# Mutating an antibody Fv against the S4 domain protein YaaA

The starting design is an antibody Fv whose loops sit across a hydrophobic patch and a basic rim on YaaA, a bacterial S4 domain-containing protein.

Target sequence: MKTIYIHSEYITLGQLLKFAGIIRNGGEAKSYLATHEVKVNGEFDNRRGRKLRDGDQVFIDNKDFLIKNNVCTE

Starting design: VH: EVQLVESGGGLVQPGGSLRLSCAASGFTISTGNIHWVRQAPGKGLEWVAGIILITGITYYADSVKGRFTISADTSKNTAYLQMNSLRAEDTAVYYCARGDVSNPIAFGYWGQGTLVTVSS VL: DIQMTQSPSSLSASVGDRVTITCRASQDIEDELAWYQQKPGKAPKLLISWATSLQSGVPSRFSGSGSGTDFTLTISSLQPEDFATYYCQQGYDYPFTFGQGTKVEIK

Numbering is sequential along each chain. Antibody residues carry HC (heavy chain) or LC (light chain); unlabelled residues are the target's. All structures and binding changes here are computed, reflecting how a model judges each predicted interface, and none is measured.

HC I54 and HC V101 share the hydrophobic patch, formed by I4, I6, I11, F19, A20 and F65. Both chains converge on the helical K18, while light-chain carboxylates pair with K18, R24 and R48. Each mutant is compared with its parent, the best design so far.

## HC I105P

HC I105, in CDR-H3, lies against K18. With proline here, the Fv is predicted to bind far worse and has no reliable pose. Proline restricts the backbone and may distort the loop.

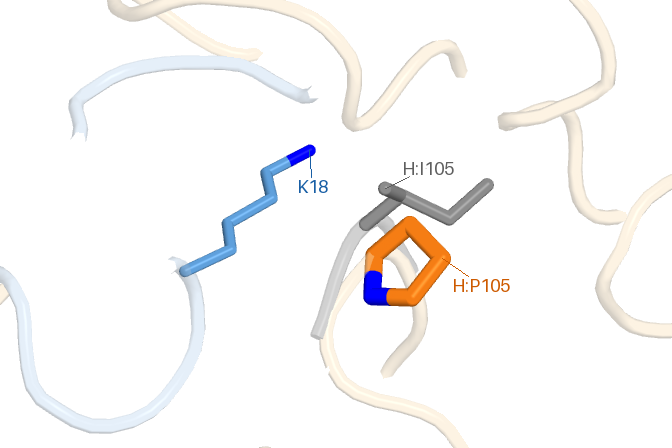
HC I105P beside K18, with the old side chain gray, the new one orange and target residues blue. Only one of the repeated predictions is pictured each time, with dashes for its possible hydrogen bonds; some don't hold up in repeat predictions, and the text doesn't count them.

## HC I105L

Leucine replaces the same isoleucine against K18, keeping its size but moving the branch. This is expected to hurt badly, and the complex cannot be placed confidently. Both results suggest that isoleucine's particular shape matters.

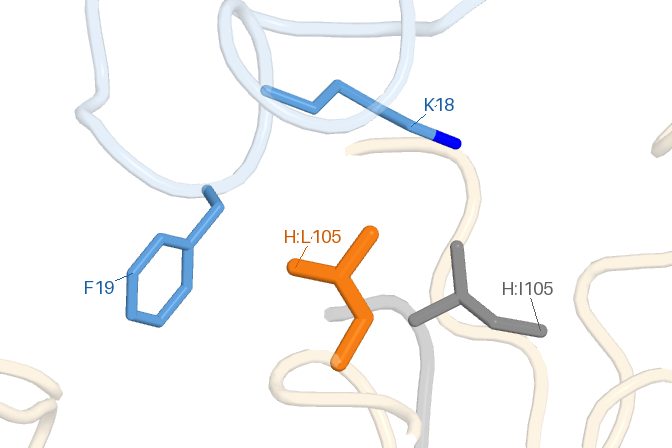
HC I105L with K18 and F19.

## HC T31S + HC V101L + LC P95L

HC T31 rests on Y5, HC V101 meets I4, I6, I11 and F19, and LC P95 has no consistent contact. Predicted binding is much worse, with no dependable pose. Leucine may crowd the patch, or losing proline may loosen CDR-L3; the effects cannot be separated.

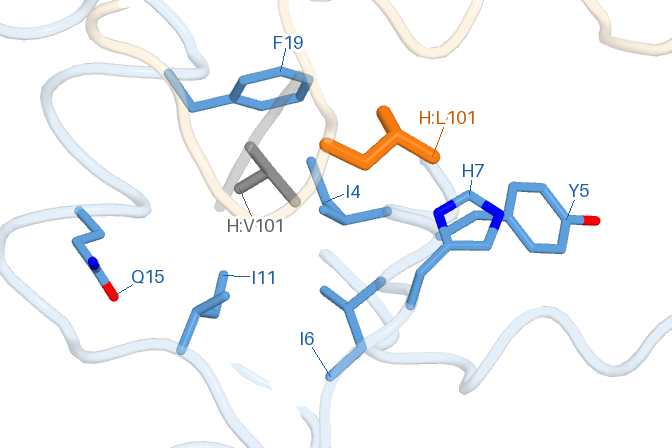
HC V101L among I4, I6, I11, F19 and their neighbours.

## LC Y92L

LC Y92, in CDR-L3, leans on N25 and hydrogen-bonds to K18 through its backbone. The leucine mutant is predicted to bind far worse. Its placement is uncertain, but the flat ring may support the loop in a way leucine cannot. The starting design remains the parent.

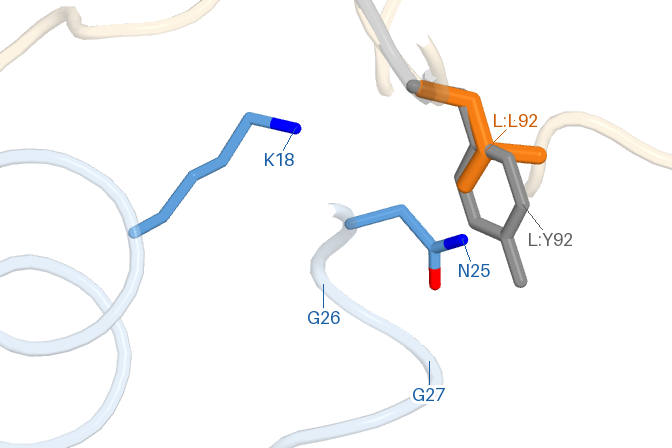
LC Y92L near K18, N25, G26 and G27.

## HC G32Y

HC G32, in CDR-H1, only grazes F19. Tyrosine is expected to help, and this mutant becomes the parent. The new residue brushes Y5 and H7 as well as F19, perhaps filling empty space, though such light contacts explain little.

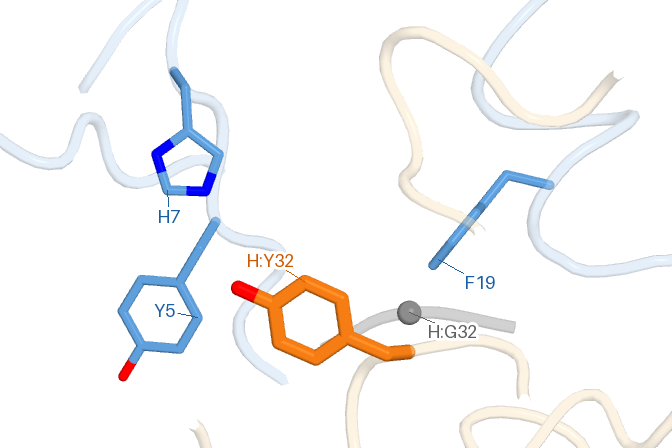
HC G32Y with Y5, H7 and F19.

## HC I52L + HC L53P

In CDR-H2, HC I52 sits against A20 and HC L53 just reaches K2. The pair is predicted to bind better, and both mutations are kept. HC L52 skims K18 through G21, HC P53 still grazes K2, and HC T55 loses its packing against A20. The contacts do not explain the gain; proline might steady a useful loop conformation.

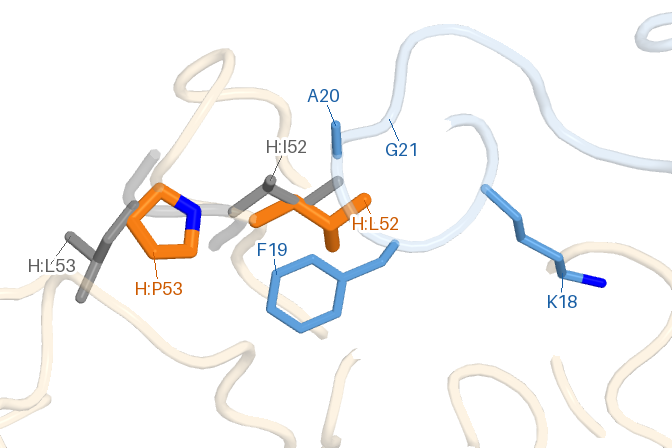
HC I52L + HC L53P beside K18, F19, A20 and G21.

## HC I57T + LC D93N

HC I57 covers G21, and LC D93 forms a salt bridge with R24. These mutations are expected to hurt, so the parent stays. Threonine hardly reaches G21, while asparagine trades the salt bridge for a hydrogen bond to N25. Either lost packing or lost charge could be responsible.

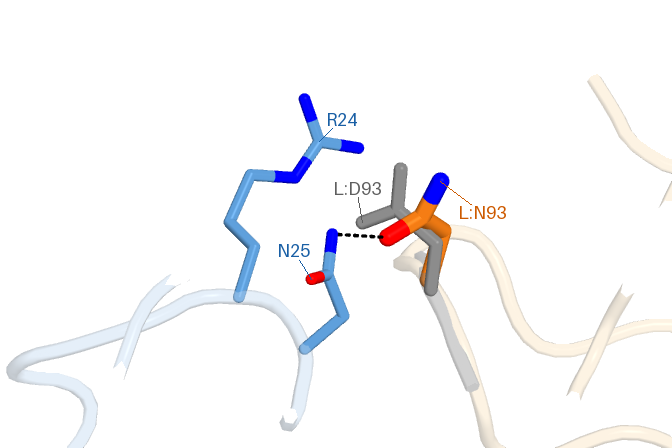
LC D93N with R24 and N25.

## LC G91S

LC G91 hydrogen-bonds to K18 through its backbone. Serine makes predicted binding far worse. The bond survives and HC T55 regains its packing on A20, so the contacts offer no explanation. CDR-L3 may need glycine's small size or backbone freedom.

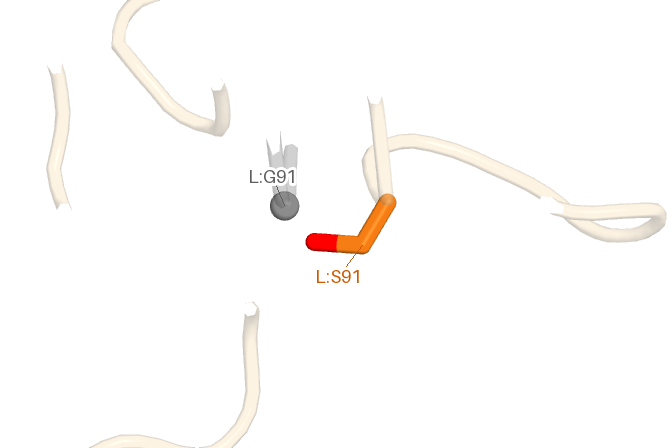
LC G91S, with no target residue close enough to be drawn.

## HC Y32D + HC I54M + LC G91V

In this parent, HC Y32 hydrogen-bonds to H7, HC I54 nestles against I4, F19, A20 and F65, and LC G91 holds K18. The combination is expected to hurt severely, and no trustworthy pose emerges. Valine is suspect, given serine's result at that position, but either heavy-chain mutation could contribute.

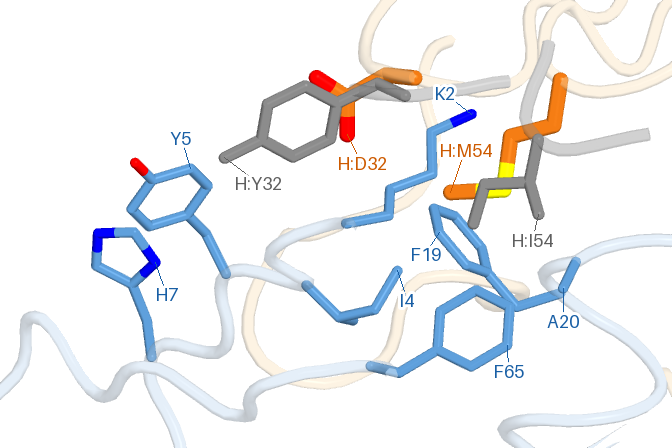
HC I54M + HC Y32D near residues including I4, H7, F19, A20 and F65.

## HC D100G + HC P104A + LC D93H

HC D100 brushes H7 and F19, HC P104 lies along Q15, K18 and F19, and LC D93 pairs with R24. This mutant is predicted to bind much worse. Glycine no longer reaches H7, alanine loses Q15, and histidine rests on N25 without the salt bridge. Backbone hydrogen bonds from HC S102 to Q15 and LC Y94 to R24 also go, suggesting that both loops loosen.

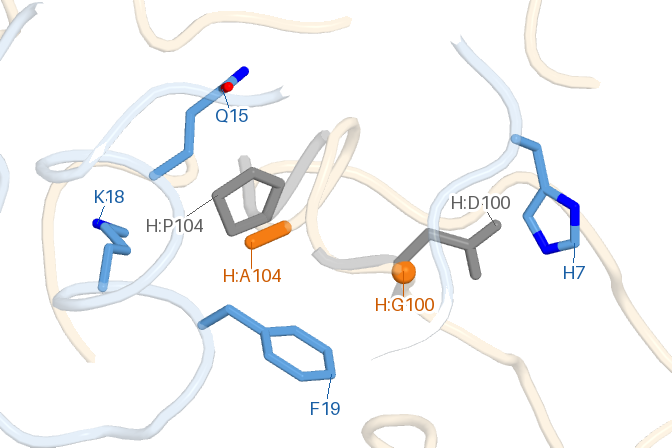
HC P104A + HC D100G with H7, Q15, K18 and F19.

## HC L52R + HC D100V + HC Y109F

HC L52 skims K18 through G21, HC D100 lightly touches H7 and F19, and HC Y109 makes no lasting contact. Modelled binding is far worse, leaving the pose unresolved. A bulky, positive arginine near K18 is one plausible cause.

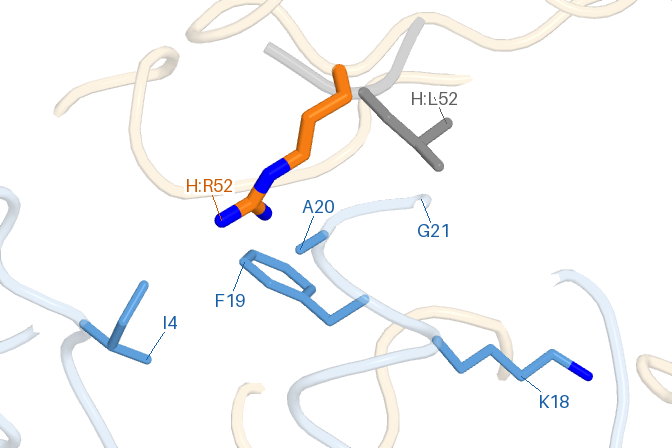
HC L52R laid onto the parent's pose, with I4 and K18 through G21.

## HC Y59Q + LC G91Q

HC Y59, in CDR-H2, lies against R24, while the LC G91 backbone bonds to K18. Two glutamines are expected to hurt greatly. No convincing pose results; removing the ring and crowding the glycine site could both matter.

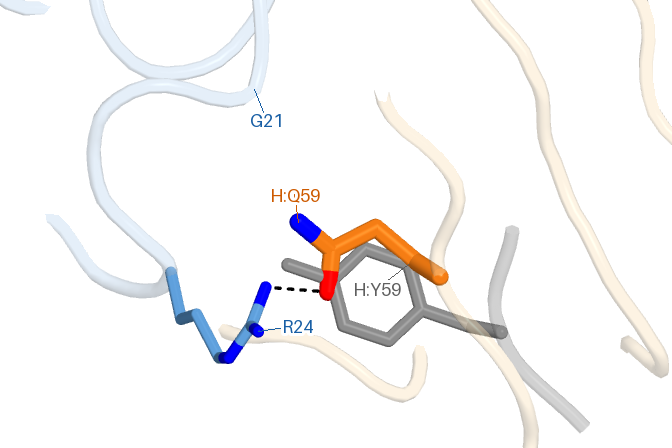
HC Y59Q beside G21 and R24.

## HC Y59E

Here the tyrosine against R24 changes alone. Glutamate is predicted to bind far worse, and the Fv has no settled placement. An acid could in principle pair with arginine, but this position seems to prefer a broad aromatic surface.

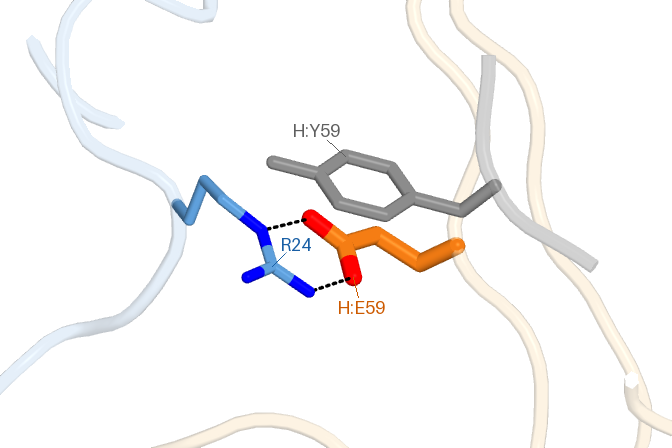
HC Y59E next to R24.

## HC T31S + HC G99Q + LC E32D

HC T31 contacts Y5, HC G99 grazes F19, and LC E32 forms salt bridges with K18 and R48. Together the mutations are expected to help, and all three pass into the parent. Serine and glutamine keep the old contacts, while the shorter aspartate loses both bridges. Elsewhere, HC S102 gains a hydrogen bond to S8 and LC D93 packs against R24. The Fv may settle more comfortably, though no single mutation can take the credit.

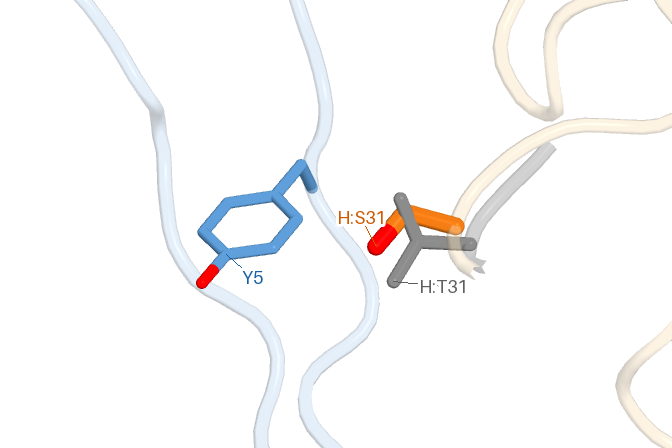
HC T31S against Y5.

## HC S31I + HC Y59G + LC Y94Q

HC S31 rests on Y5, HC Y59 now only brushes G21 and R24, and the LC Y94 backbone bonds to R24. The mutant is predicted to bind much worse and lacks a reliable pose. Losing the HC Y59 ring fits the earlier results, but is not isolated here.

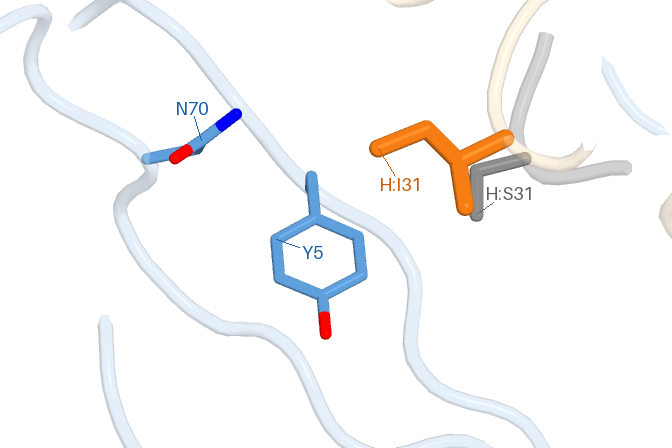
HC S31I with Y5 and N70.

## HC P104F + LC D93N

HC P104 contacts Q15, K18 and F19, while LC D93 both packs and pairs with R24. Replacing them is expected to hurt substantially. Phenylalanine keeps proline's partners, but asparagine turns to N25 and the G26 backbone. Despite added CDR-H2 contacts, hydrogen bonds from HC Y32 to H7 and LC Y94 to R24 disappear. Releasing R24 may be part of the cost.

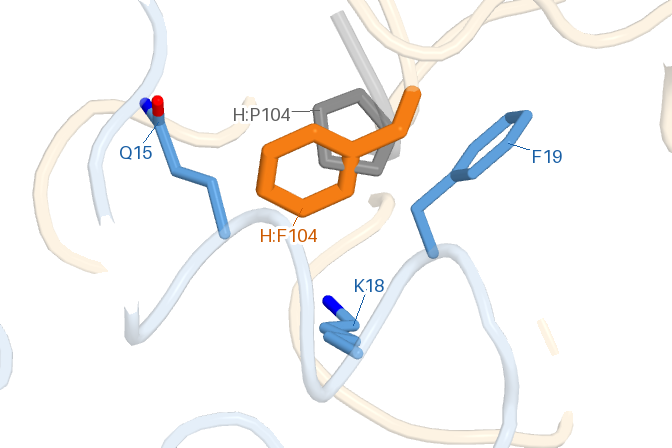
HC P104F along Q15, K18 and F19.

## HC N33R + HC S102N

HC N33 lies against F19 and hydrogen-bonds to its backbone; HC S102 bonds to S8. Predicted binding becomes far worse, with no credible pose. Both replacements are larger and may not fit these short-range polar contacts.

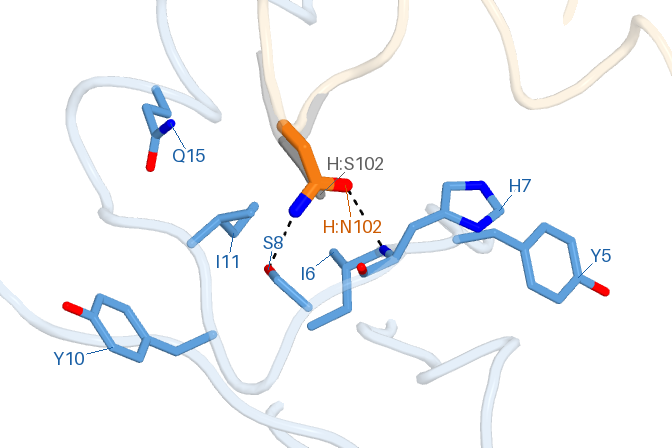
HC S102N near S8 and neighbours including H7, I11 and Q15.

## HC N103D + HC P104F + LC D32E

Of these residues, only HC P104 touches the target consistently, at Q15, K18 and F19. This mutant is predicted to bind far worse, and the parent stands. Phenylalanine retains those contacts and glutamate restores the K18 bridge. Packing grows at A20 and H7, but HC I54 loses its bond to K2, HC V101 leaves I4, and LC E30 releases R48. The bulky ring, present in both HC P104F mutants, may displace the Fv.

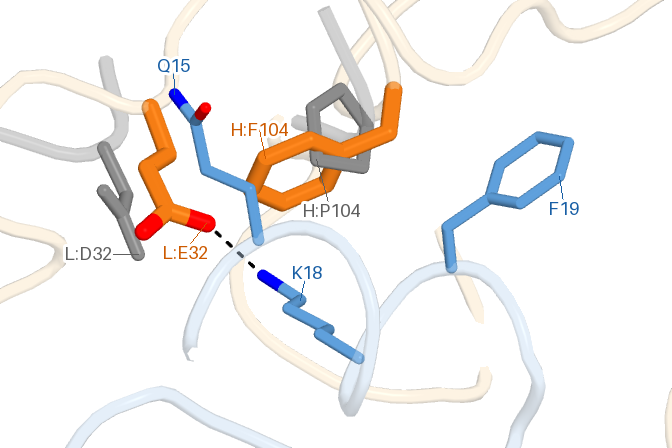
HC P104F + LC D32E with Q15, K18 and F19.

## The final design and what YaaA favors

The best design carries HC T31S + HC G32Y + HC I52L + HC L53P + HC G99Q + LC E32D. It is predicted to bind far better than the start, with a confidently modelled interface.

Final design: VH: EVQLVESGGGLVQPGGSLRLSCAASGFTISSYNIHWVRQAPGKGLEWVAGILPITGITYYADSVKGRFTISADTSKNTAYLQMNSLRAEDTAVYYCARQDVSNPIAFGYWGQGTLVTVSS VL: DIQMTQSPSSLSASVGDRVTITCRASQDIEDDLAWYQQKPGKAPKLLISWATSLQSGVPSRFSGSGSGTDFTLTISSLQPEDFATYYCQQGYDYPFTFGQGTKVEIK

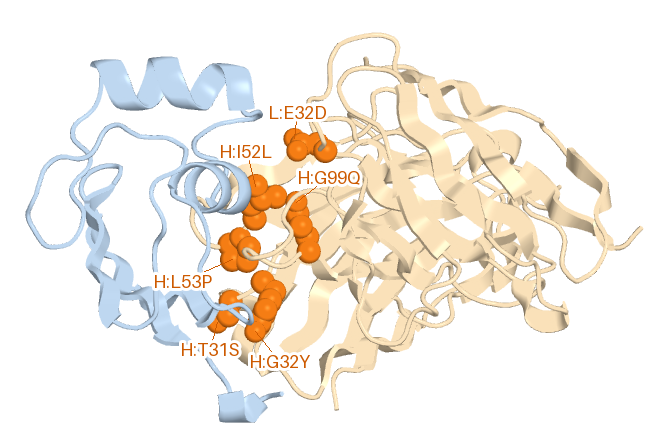
The final complex, with the target pale blue, the Fv pale orange and side chains that differ from the start as orange spheres.

The predictions favor branched hydrophobic side chains at HC I54 and HC V101 over the patch around I4 and F19, with compact HC P104 and β-branched HC I105 against K18. Around this core, small polar residues at HC N33 and HC S102 bond to the F19 backbone and S8, and HC Y32 reaches H7. On the basic rim, the CDR-L3 backbone holds K18 and R24, while acidic LC D93 and LC E30 pair with R24 and R48.

Single mutations most directly support isoleucine at HC 105, glycine at LC 91 and tyrosines at HC 32, HC 59 and LC 92; the other preferences rest on contacts or combined mutations. The predictions argue against removing those rings, enlarging LC G91 and, less certainly, resizing HC P104 or neutralizing LC D93. Extra salt bridges are no guarantee, since the best design gives up those of LC E32.